Interviewer: The target is a DUF488 domain-containing protein from unclassified Elusimicrobiota.

Target sequence: MKARPIQVRRFKDAKGGYRVLASWRRPERAVREAKVDLWIPELAPRVGLMRSYRQGRIGWKELNELYACQLRSPEAQNLLKPLALLSVRRNMVLLCDCPGGTKCPNRVLIQELESCRRDGNFALKLHERDA

Starting minibinder: MKLKVAENLFEAFLNAEDFGEFGRALLKGVAELEENGVPSEIIDEFLEKAIEFMRNNPDTEPSEEDFYELFKDFFEKLKK

Computed backbone of the complex, before any changes:
Amino acid sequence: MKARPIQVRRFKDAKGGYRVLASWRRPERAVREAKVDLWIPELAPRVGLMRSYRQGRIGWKELNELYACQLRSPEAQNLLKPLALLSVRRNMVLLCDCPGGTKCPNRVLIQELESCRRDGNFALKLHERDA
Amino acid sequence: MKLKVAENLFEAFLNAEDFGEFGRALLKGVAELEENGVPSEIIDEFLEKAIEFMRNNPDTEPSEEDFYELFKDFFEKLKK
């Protein structure tokens, strides 16, 4: 069985799937009702990292590297592993408020979720079904 | 053990103080249910109901009875 792709969509482009918001800002009620199935602020890049990037103190590459380190911490992994499990069960969409282009931290989040899929019980479970 | 995991999740939902805590409780509960051998179909059915429940109750604090109604069929399926 082929693993379900994890997508990134802006709020205006999201139409379906299980929609996850990894942002420190609590979504407004209308947005939450229409767009967000799960809000997990703890998986957003730390505020200090985003501030440093916006101020030009670190570049995009450094932001991604530091965010990946954040996601590999034990605290983040306790949320990432069950989230990866859900992504096997449902078409998952990470919601983005990015202004455009390809510079979205959710790409790092996807990479770490896919890593969790490969390392966890998901591979064993998929193997049992397709044996 | 499957029923015990579901009862723990029910308790976590009752104790959640906001949308974020509810979502995290749901994530951990799904992982535990899978670990304890709950069939994927049953987990998916419960997830559908839980997602709809959250979408329908955004501004109200659900009562213990509301949460029980969400879990009722789920508990019954796990007893079998």

Designer: Every structure and outcome here, whether a gain, a loss or no change, is computed rather than measured.

Interviewer: What about histidine in place of the binder's Arg55? The arginine, on helix 3, forms a salt bridge with target Asp37 but lies near the like-charged Arg19.

Designer: That is expected to hurt, and no reliable binding arrangement emerges. Shorter and mostly uncharged, histidine probably cannot maintain the bridge. The starting design stays.

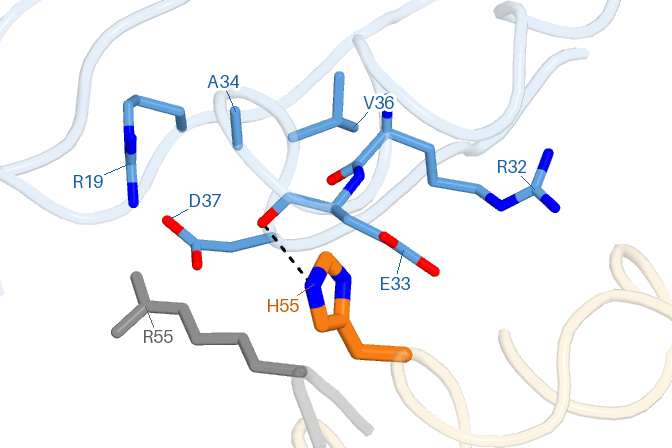
Histidine in place of Arg55 near target Arg19 and Asp37, with the old side chain gray, the new orange and target residues blue. These views use one predicted model apiece and draw its polar contacts as dashes; only those that persist from model to model count as bonds in the text.

Interviewer: Next come methionine in place of both Leu26 and Glu34, valine in place of Ile43 and arginine in place of Glu48. Leu26 grazes target Tyr18, Glu34 pairs with Arg89, Ile43 has no lasting contact and Glu48 brushes Arg90.

Designer: Together they are expected to hurt, leaving the binder's placement uncertain. Removing acids beside the target's arginines may be responsible, though no edit is isolated.

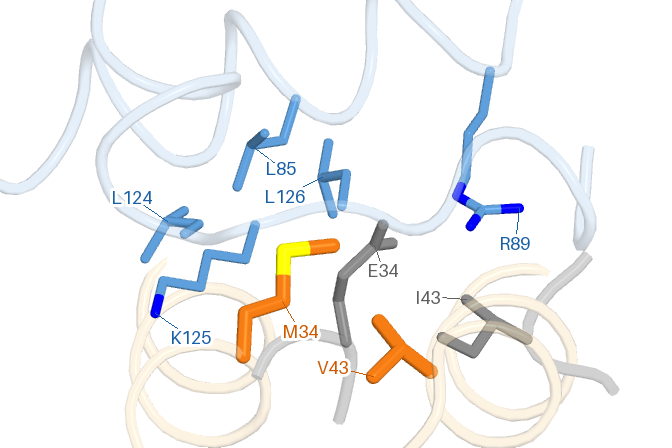
Methionine in place of Glu34 and valine in place of Ile43, with target Leu85 and Arg89.

Interviewer: And leucine in place of Phe19, threonine in place of Gly23 and aspartate in place of Glu45? On helix 2, Phe19 rests against target Arg32, Val36 and Trp39, while Gly23 skims Leu38. Glu45 has no steady partner.

Designer: This candidate is expected to help and becomes the best design so far. Leu19 meets target Val36, Asp37 and Trp39. Thr23 nestles against Leu38, Trp39 and Ile40 and hydrogen-bonds to Trp39's backbone, plausibly filling space that glycine leaves empty. Asp45 finds no partner, and the binder's Ser40 loses its hydrogen bond to target Arg89.

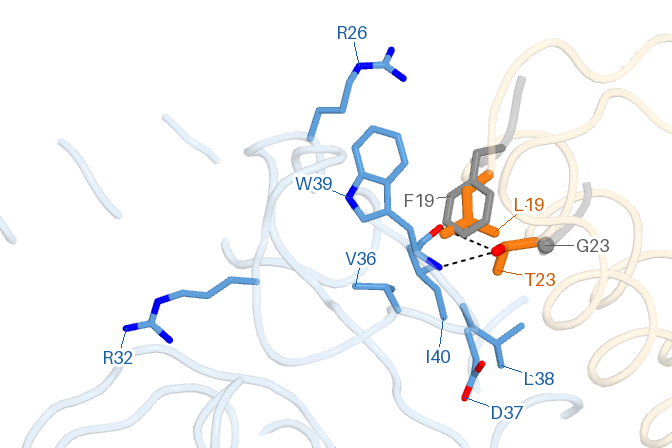
Leucine in place of Phe19 and threonine in place of Gly23, along target Val36 to Ile40.

Interviewer: Building on that, take tyrosine in place of Leu26, arginine in place of Glu48, valine in place of Ile51 and asparagine in place of Asp59. Leu26 now grazes target Leu38, Glu48 bridges to Arg90, Ile51 contacts Tyr18, Asp37 and Leu38, and Asp59 is free.

Designer: Expect these to hurt badly, with no dependable pose. Arg48 could repel the target's Arg90, and valine may underfill its spot.

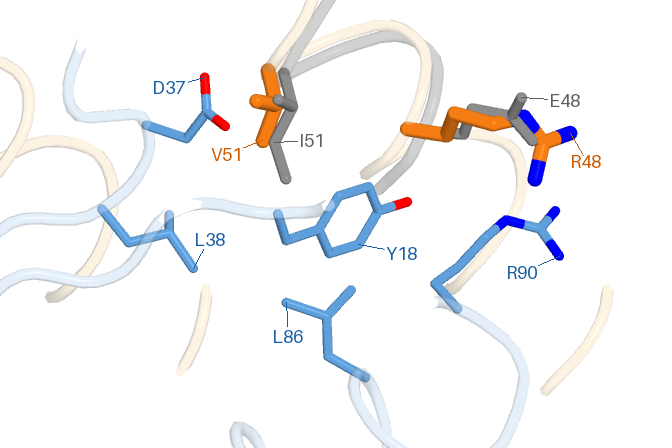
Valine in place of Ile51 and arginine in place of Glu48, overlaid on the earlier pose near target Tyr18 and Arg90.

Interviewer: How about tryptophan in place of Asp18, threonine in place of Val30 and methionine in place of Ile51? Asp18, in a loop, pairs with target Arg26, Val30 leans on Pro82, and Ile51 sits as before.

Designer: They are expected to hurt greatly, and the complex is unresolved. Losing a charge pair while disturbing nonpolar packing could explain it.

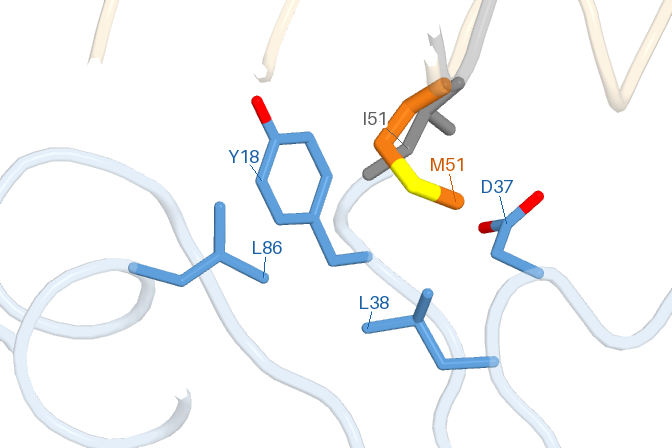
Methionine in place of Ile51, overlaid on the earlier pose near target Tyr18 and Leu38.

Interviewer: Suppose we put lysine in place of Leu27, which lies against target Leu79 and Pro82.

Designer: That edit alone is expected to hurt severely. No convincing pose remains, probably because burying a charge against this greasy patch is costly.

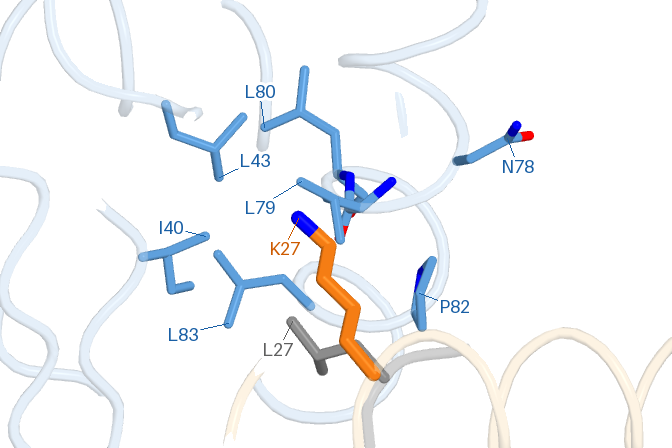
Lysine in place of Leu27, overlaid on the earlier pose near target Leu79 and Pro82.

Interviewer: What of aspartate in place of Gly20, arginine in place of Glu41 and methionine in place of Arg55? Gly20 brushes target Trp39 and Glu41 brushes Arg89. Arg55 still pairs with Asp37 near Arg19, and hydrogen-bonds to Gly17's backbone.

Designer: They are expected to make little difference, so they aren't kept. The binder sits differently, however: Met55 lies against target Ile40, Glu42 and Leu79, Asp20 grazes Asn78, and Arg41 has no stable contact. New packing may offset the lost bridge.

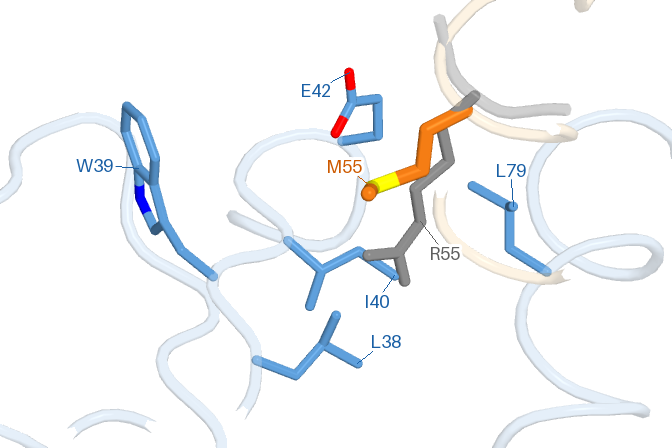
Methionine in place of Arg55 near target Ile40, Glu42 and Leu79, with the old binder overlaid on the new pose.

Interviewer: Consider glutamate in place of both Thr23 and Asp59, with isoleucine in place of Asp44. Thr23 holds the target's Leu38 to Ile40 stretch, Asp44 touches Arg89, and Asp59 is unengaged.

Designer: This set is expected to hurt a great deal, giving no trustworthy arrangement. I suspect a long, charged side chain fits poorly in threonine's snug site.

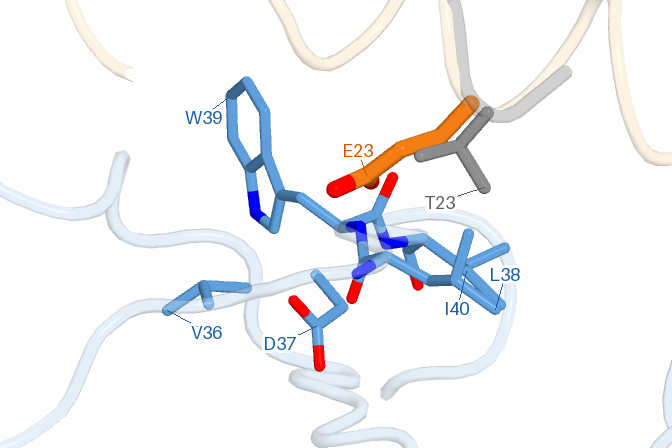
Glutamate in place of Thr23, overlaid on the earlier pose near target Leu38, Trp39 and Ile40.

Interviewer: And phenylalanine in place of Leu19, restoring the original residue? The leucine contacts target Val36, Asp37 and Trp39.

Designer: The reversal is expected to hurt sharply, and the pose becomes unreliable. The starting design accommodates this ring, so context matters: perhaps it no longer fits once the binder's Thr23 sits a helical turn away.

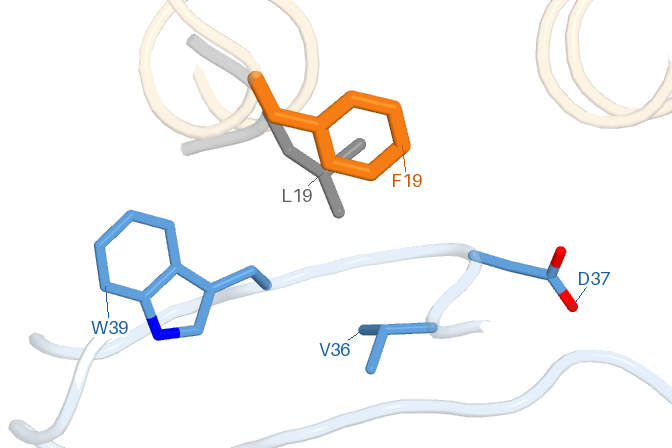
Phenylalanine in place of Leu19, overlaid on the earlier pose near target Val36 and Trp39.

Interviewer: What if that same edit comes with arginine in place of Glu41, at the edge of target Arg89, and valine in place of Ile51, beside Tyr18, Asp37 and Leu38?

Designer: Again it is expected to hurt heavily, without a settled pose. Phenylalanine alone does that much, so we learn little about its companions.

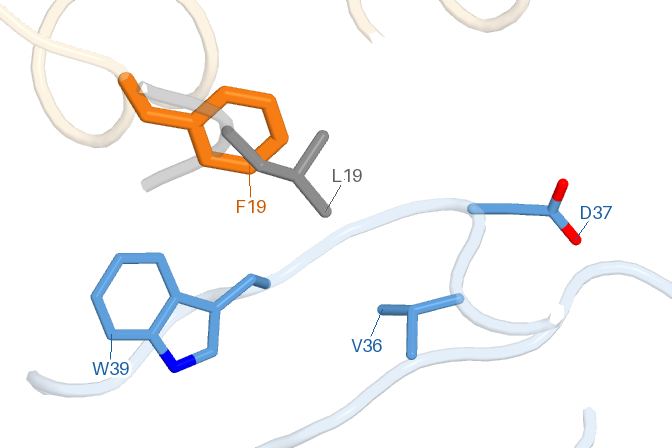
Phenylalanine in place of Leu19, with target Val36, Asp37 and Trp39.

Interviewer: Now take serine in place of Gly20, asparagine in place of Ser40 and isoleucine in place of Leu47. Gly20 skims target Trp39, Ser40 skims Leu85 and Leu124, and Leu47 presses on Leu86.

Designer: These are expected to help, and all carry forward. Ser20 tucks against target Trp39 and Pro41, Asn40 grazes Arg89, and Ile47 reaches Tyr18 as well as Leu86. Modest changes in shape seem to tighten the fit, though the credit can't be divided.

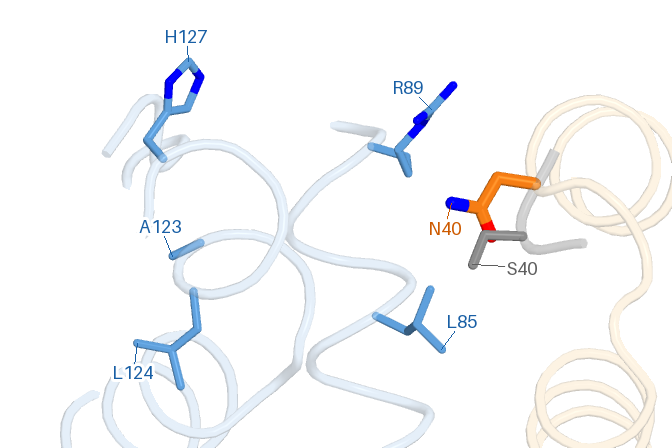
Asparagine in place of Ser40, with target Leu85, Arg89 and Leu124.

Interviewer: Then threonine in place of Asp18, tyrosine in place of Ser20, leucine in place of Arg24 and glutamine in place of Glu48? Ser20 sits as you describe, and the others pair with target Arg26, Glu42 and Arg90, respectively.

Designer: The combination is expected to hurt considerably, and no clear placement survives. It gives up those salt bridges, and tyrosine may crowd the target's Trp39.

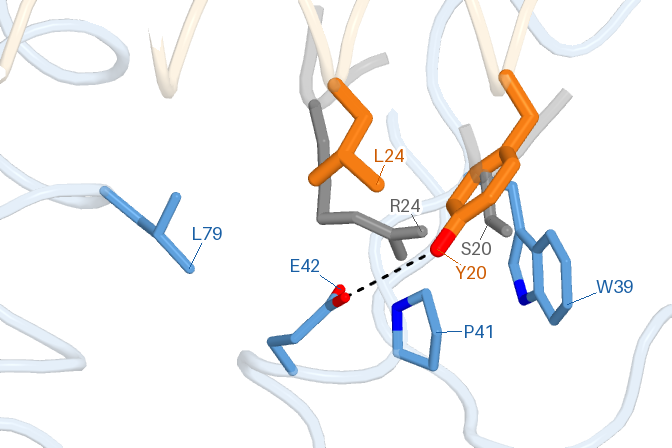
Tyrosine in place of Ser20 and leucine in place of Arg24, with target Trp39, Pro41 and Glu42.

Interviewer: Another candidate has histidine in place of both Phe22 and Thr23, alanine in place of Leu26 and aspartate in place of Pro58. Phe22 has no regular target contact, Thr23 grips Leu38 to Ile40, Leu26 brushes Leu38, and Pro58 touches Arg32.

Designer: It is expected to hurt badly, with the docking left in doubt. Histidine may be too bulky at position 23, and replacing Phe22 might unsettle the binder's own fold.

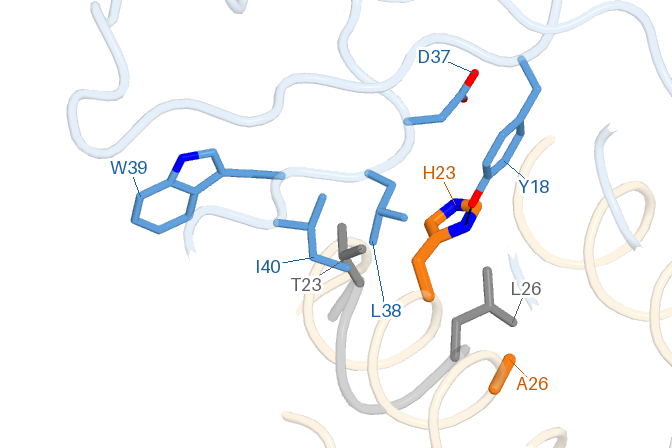
Histidine in place of Thr23 and alanine in place of Leu26, with target Leu38 and Trp39.

Interviewer: What about glutamine in place of Asp18, leucine in place of Ser20, threonine in place of Val30 and aspartate in place of Arg55? In order, the old residues meet target Arg26; Trp39 and Pro41; Pro82 and Leu86; and Gly17 and Asp37.

Designer: Those are expected to hurt greatly, yielding no credible pose. Asp55 could repel the target's Asp37, while leucine may overfill serine's space.

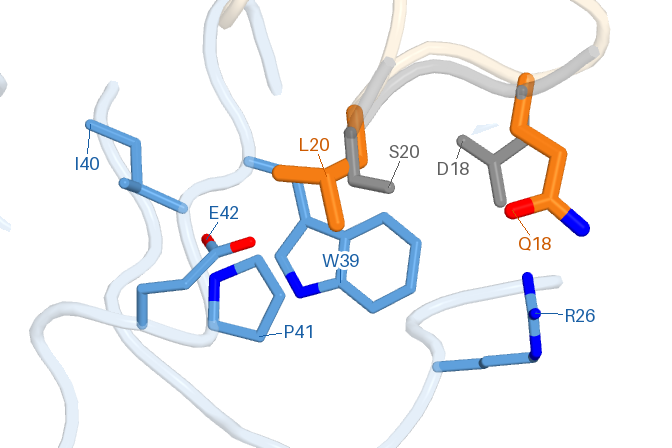
Leucine in place of Ser20 and glutamine in place of Asp18, overlaid on the earlier pose near target Arg26 and Trp39.

Interviewer: Take asparagine in place of Asp18, serine in place of both Ala31 and Glu34, and glutamate in place of Asp59. Asp18 bridges to target Arg26, Ala31 touches Pro82, Glu34 lies on Leu85, and Asp59 just reaches Arg32.

Designer: This is expected to help, making it the best design so far. The longer Glu59 forms a salt bridge with target Arg32, a possible source of the gain. Ser31 keeps Pro82, while Asn18 and Ser34 only graze their old partners, so the Arg26 bridge looks dispensable. Elsewhere, the binder's Glu41 settles against Arg89, Ile47 leaves Tyr18, and Pro58 eases off Arg32.

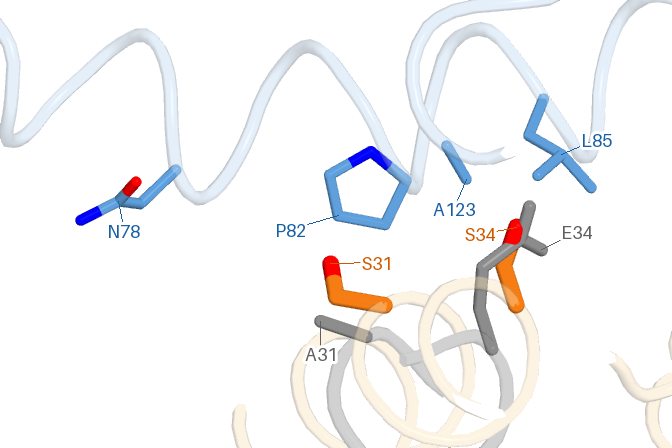
Serine in place of both Glu34 and Ala31, with target Pro82 and Leu85.

Interviewer: And arginine in place of Lys28, valine in place of Asp44 and asparagine in place of Glu59? Lys28 has no steady partner, while the acids pair with target Arg89 and Arg32.

Designer: These are expected to hurt, so they're dropped. Val44 gains packing against target Pro82, Leu85, Leu86 and Arg89, but Arg28 and Asn59 hold nothing. The binder shifts, making fresh contacts with Trp39, Ile40 and Leu79 while its Leu19 comes away from Val36, Asp37 and Trp39. The additions apparently don't repay that loss and the broken bridges.

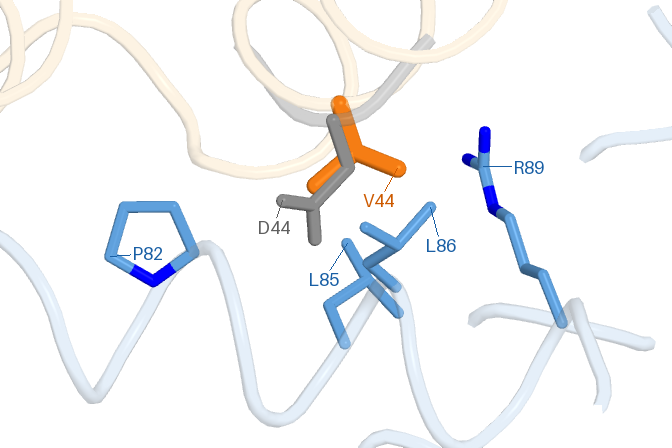
Valine in place of Asp44 near target Leu85, Leu86 and Arg89, with the old binder overlaid on the new pose.

Interviewer: What about alanine in place of Pro58, a loop residue in faint contact with target Val31 and Arg32?

Designer: It is expected to help, and it stays. Ala58 rests against target Ala34, perhaps because removing proline's rigid ring lets the loop settle.

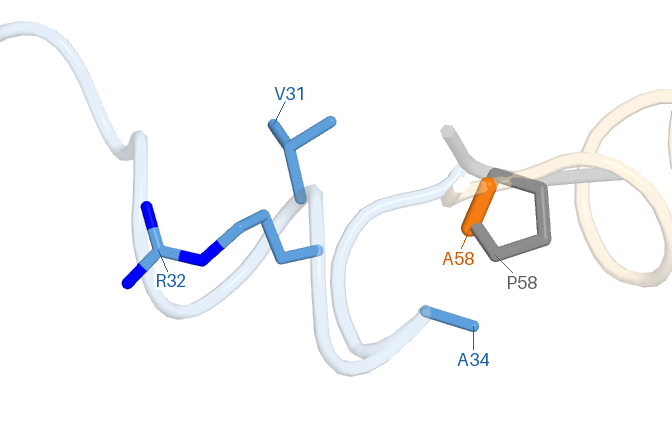
Alanine in place of Pro58, with target Val31, Arg32 and Ala34.

Interviewer: Which design comes out best overall?

Designer: That one, which is predicted to be far better than the start and has a confidently modelled interface.

Final sequence: MKLKVAENLFEAFLNAENLSEFTRALLKGVSELSENGVPNEIIDDFIEKAIEFMRNNAETEPSEEDFYELFKDFFEKLKK

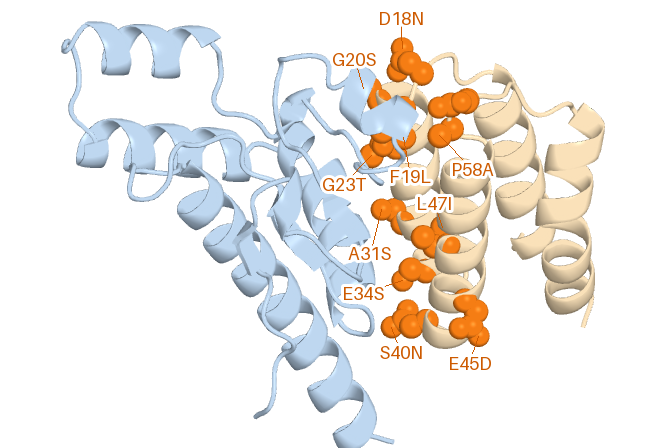
The final complex, with the target pale blue, the binder pale orange and side chains that differ from the start as orange spheres.

Interviewer: So what does this target want from a binder?

Designer: The predictions favor compact side chains along the target's Val36 to Pro41 stretch: leucine at binder position 19, a small residue at 20, and threonine at 23 to hydrogen-bond with Trp39's backbone. Nonpolar Leu27, Val30 and Ile47 cover the target's patch from Leu79 to Leu86, while Ile51 meets Tyr18 and Leu38.

Around that core they favor complementary charges: binder Arg24 and Arg55 facing target Glu42 and Asp37, Asp44 facing Arg89, and Asp45 and Glu48 facing Arg90. Alanine suits loop position 58.

They argue against lysine at 27, phenylalanine at 19 alongside Thr23, and histidine at 55. Less certainly, since those edits come in groups, they discourage bulk at 20 or 23 and removing the acids that face Arg89 and Arg90.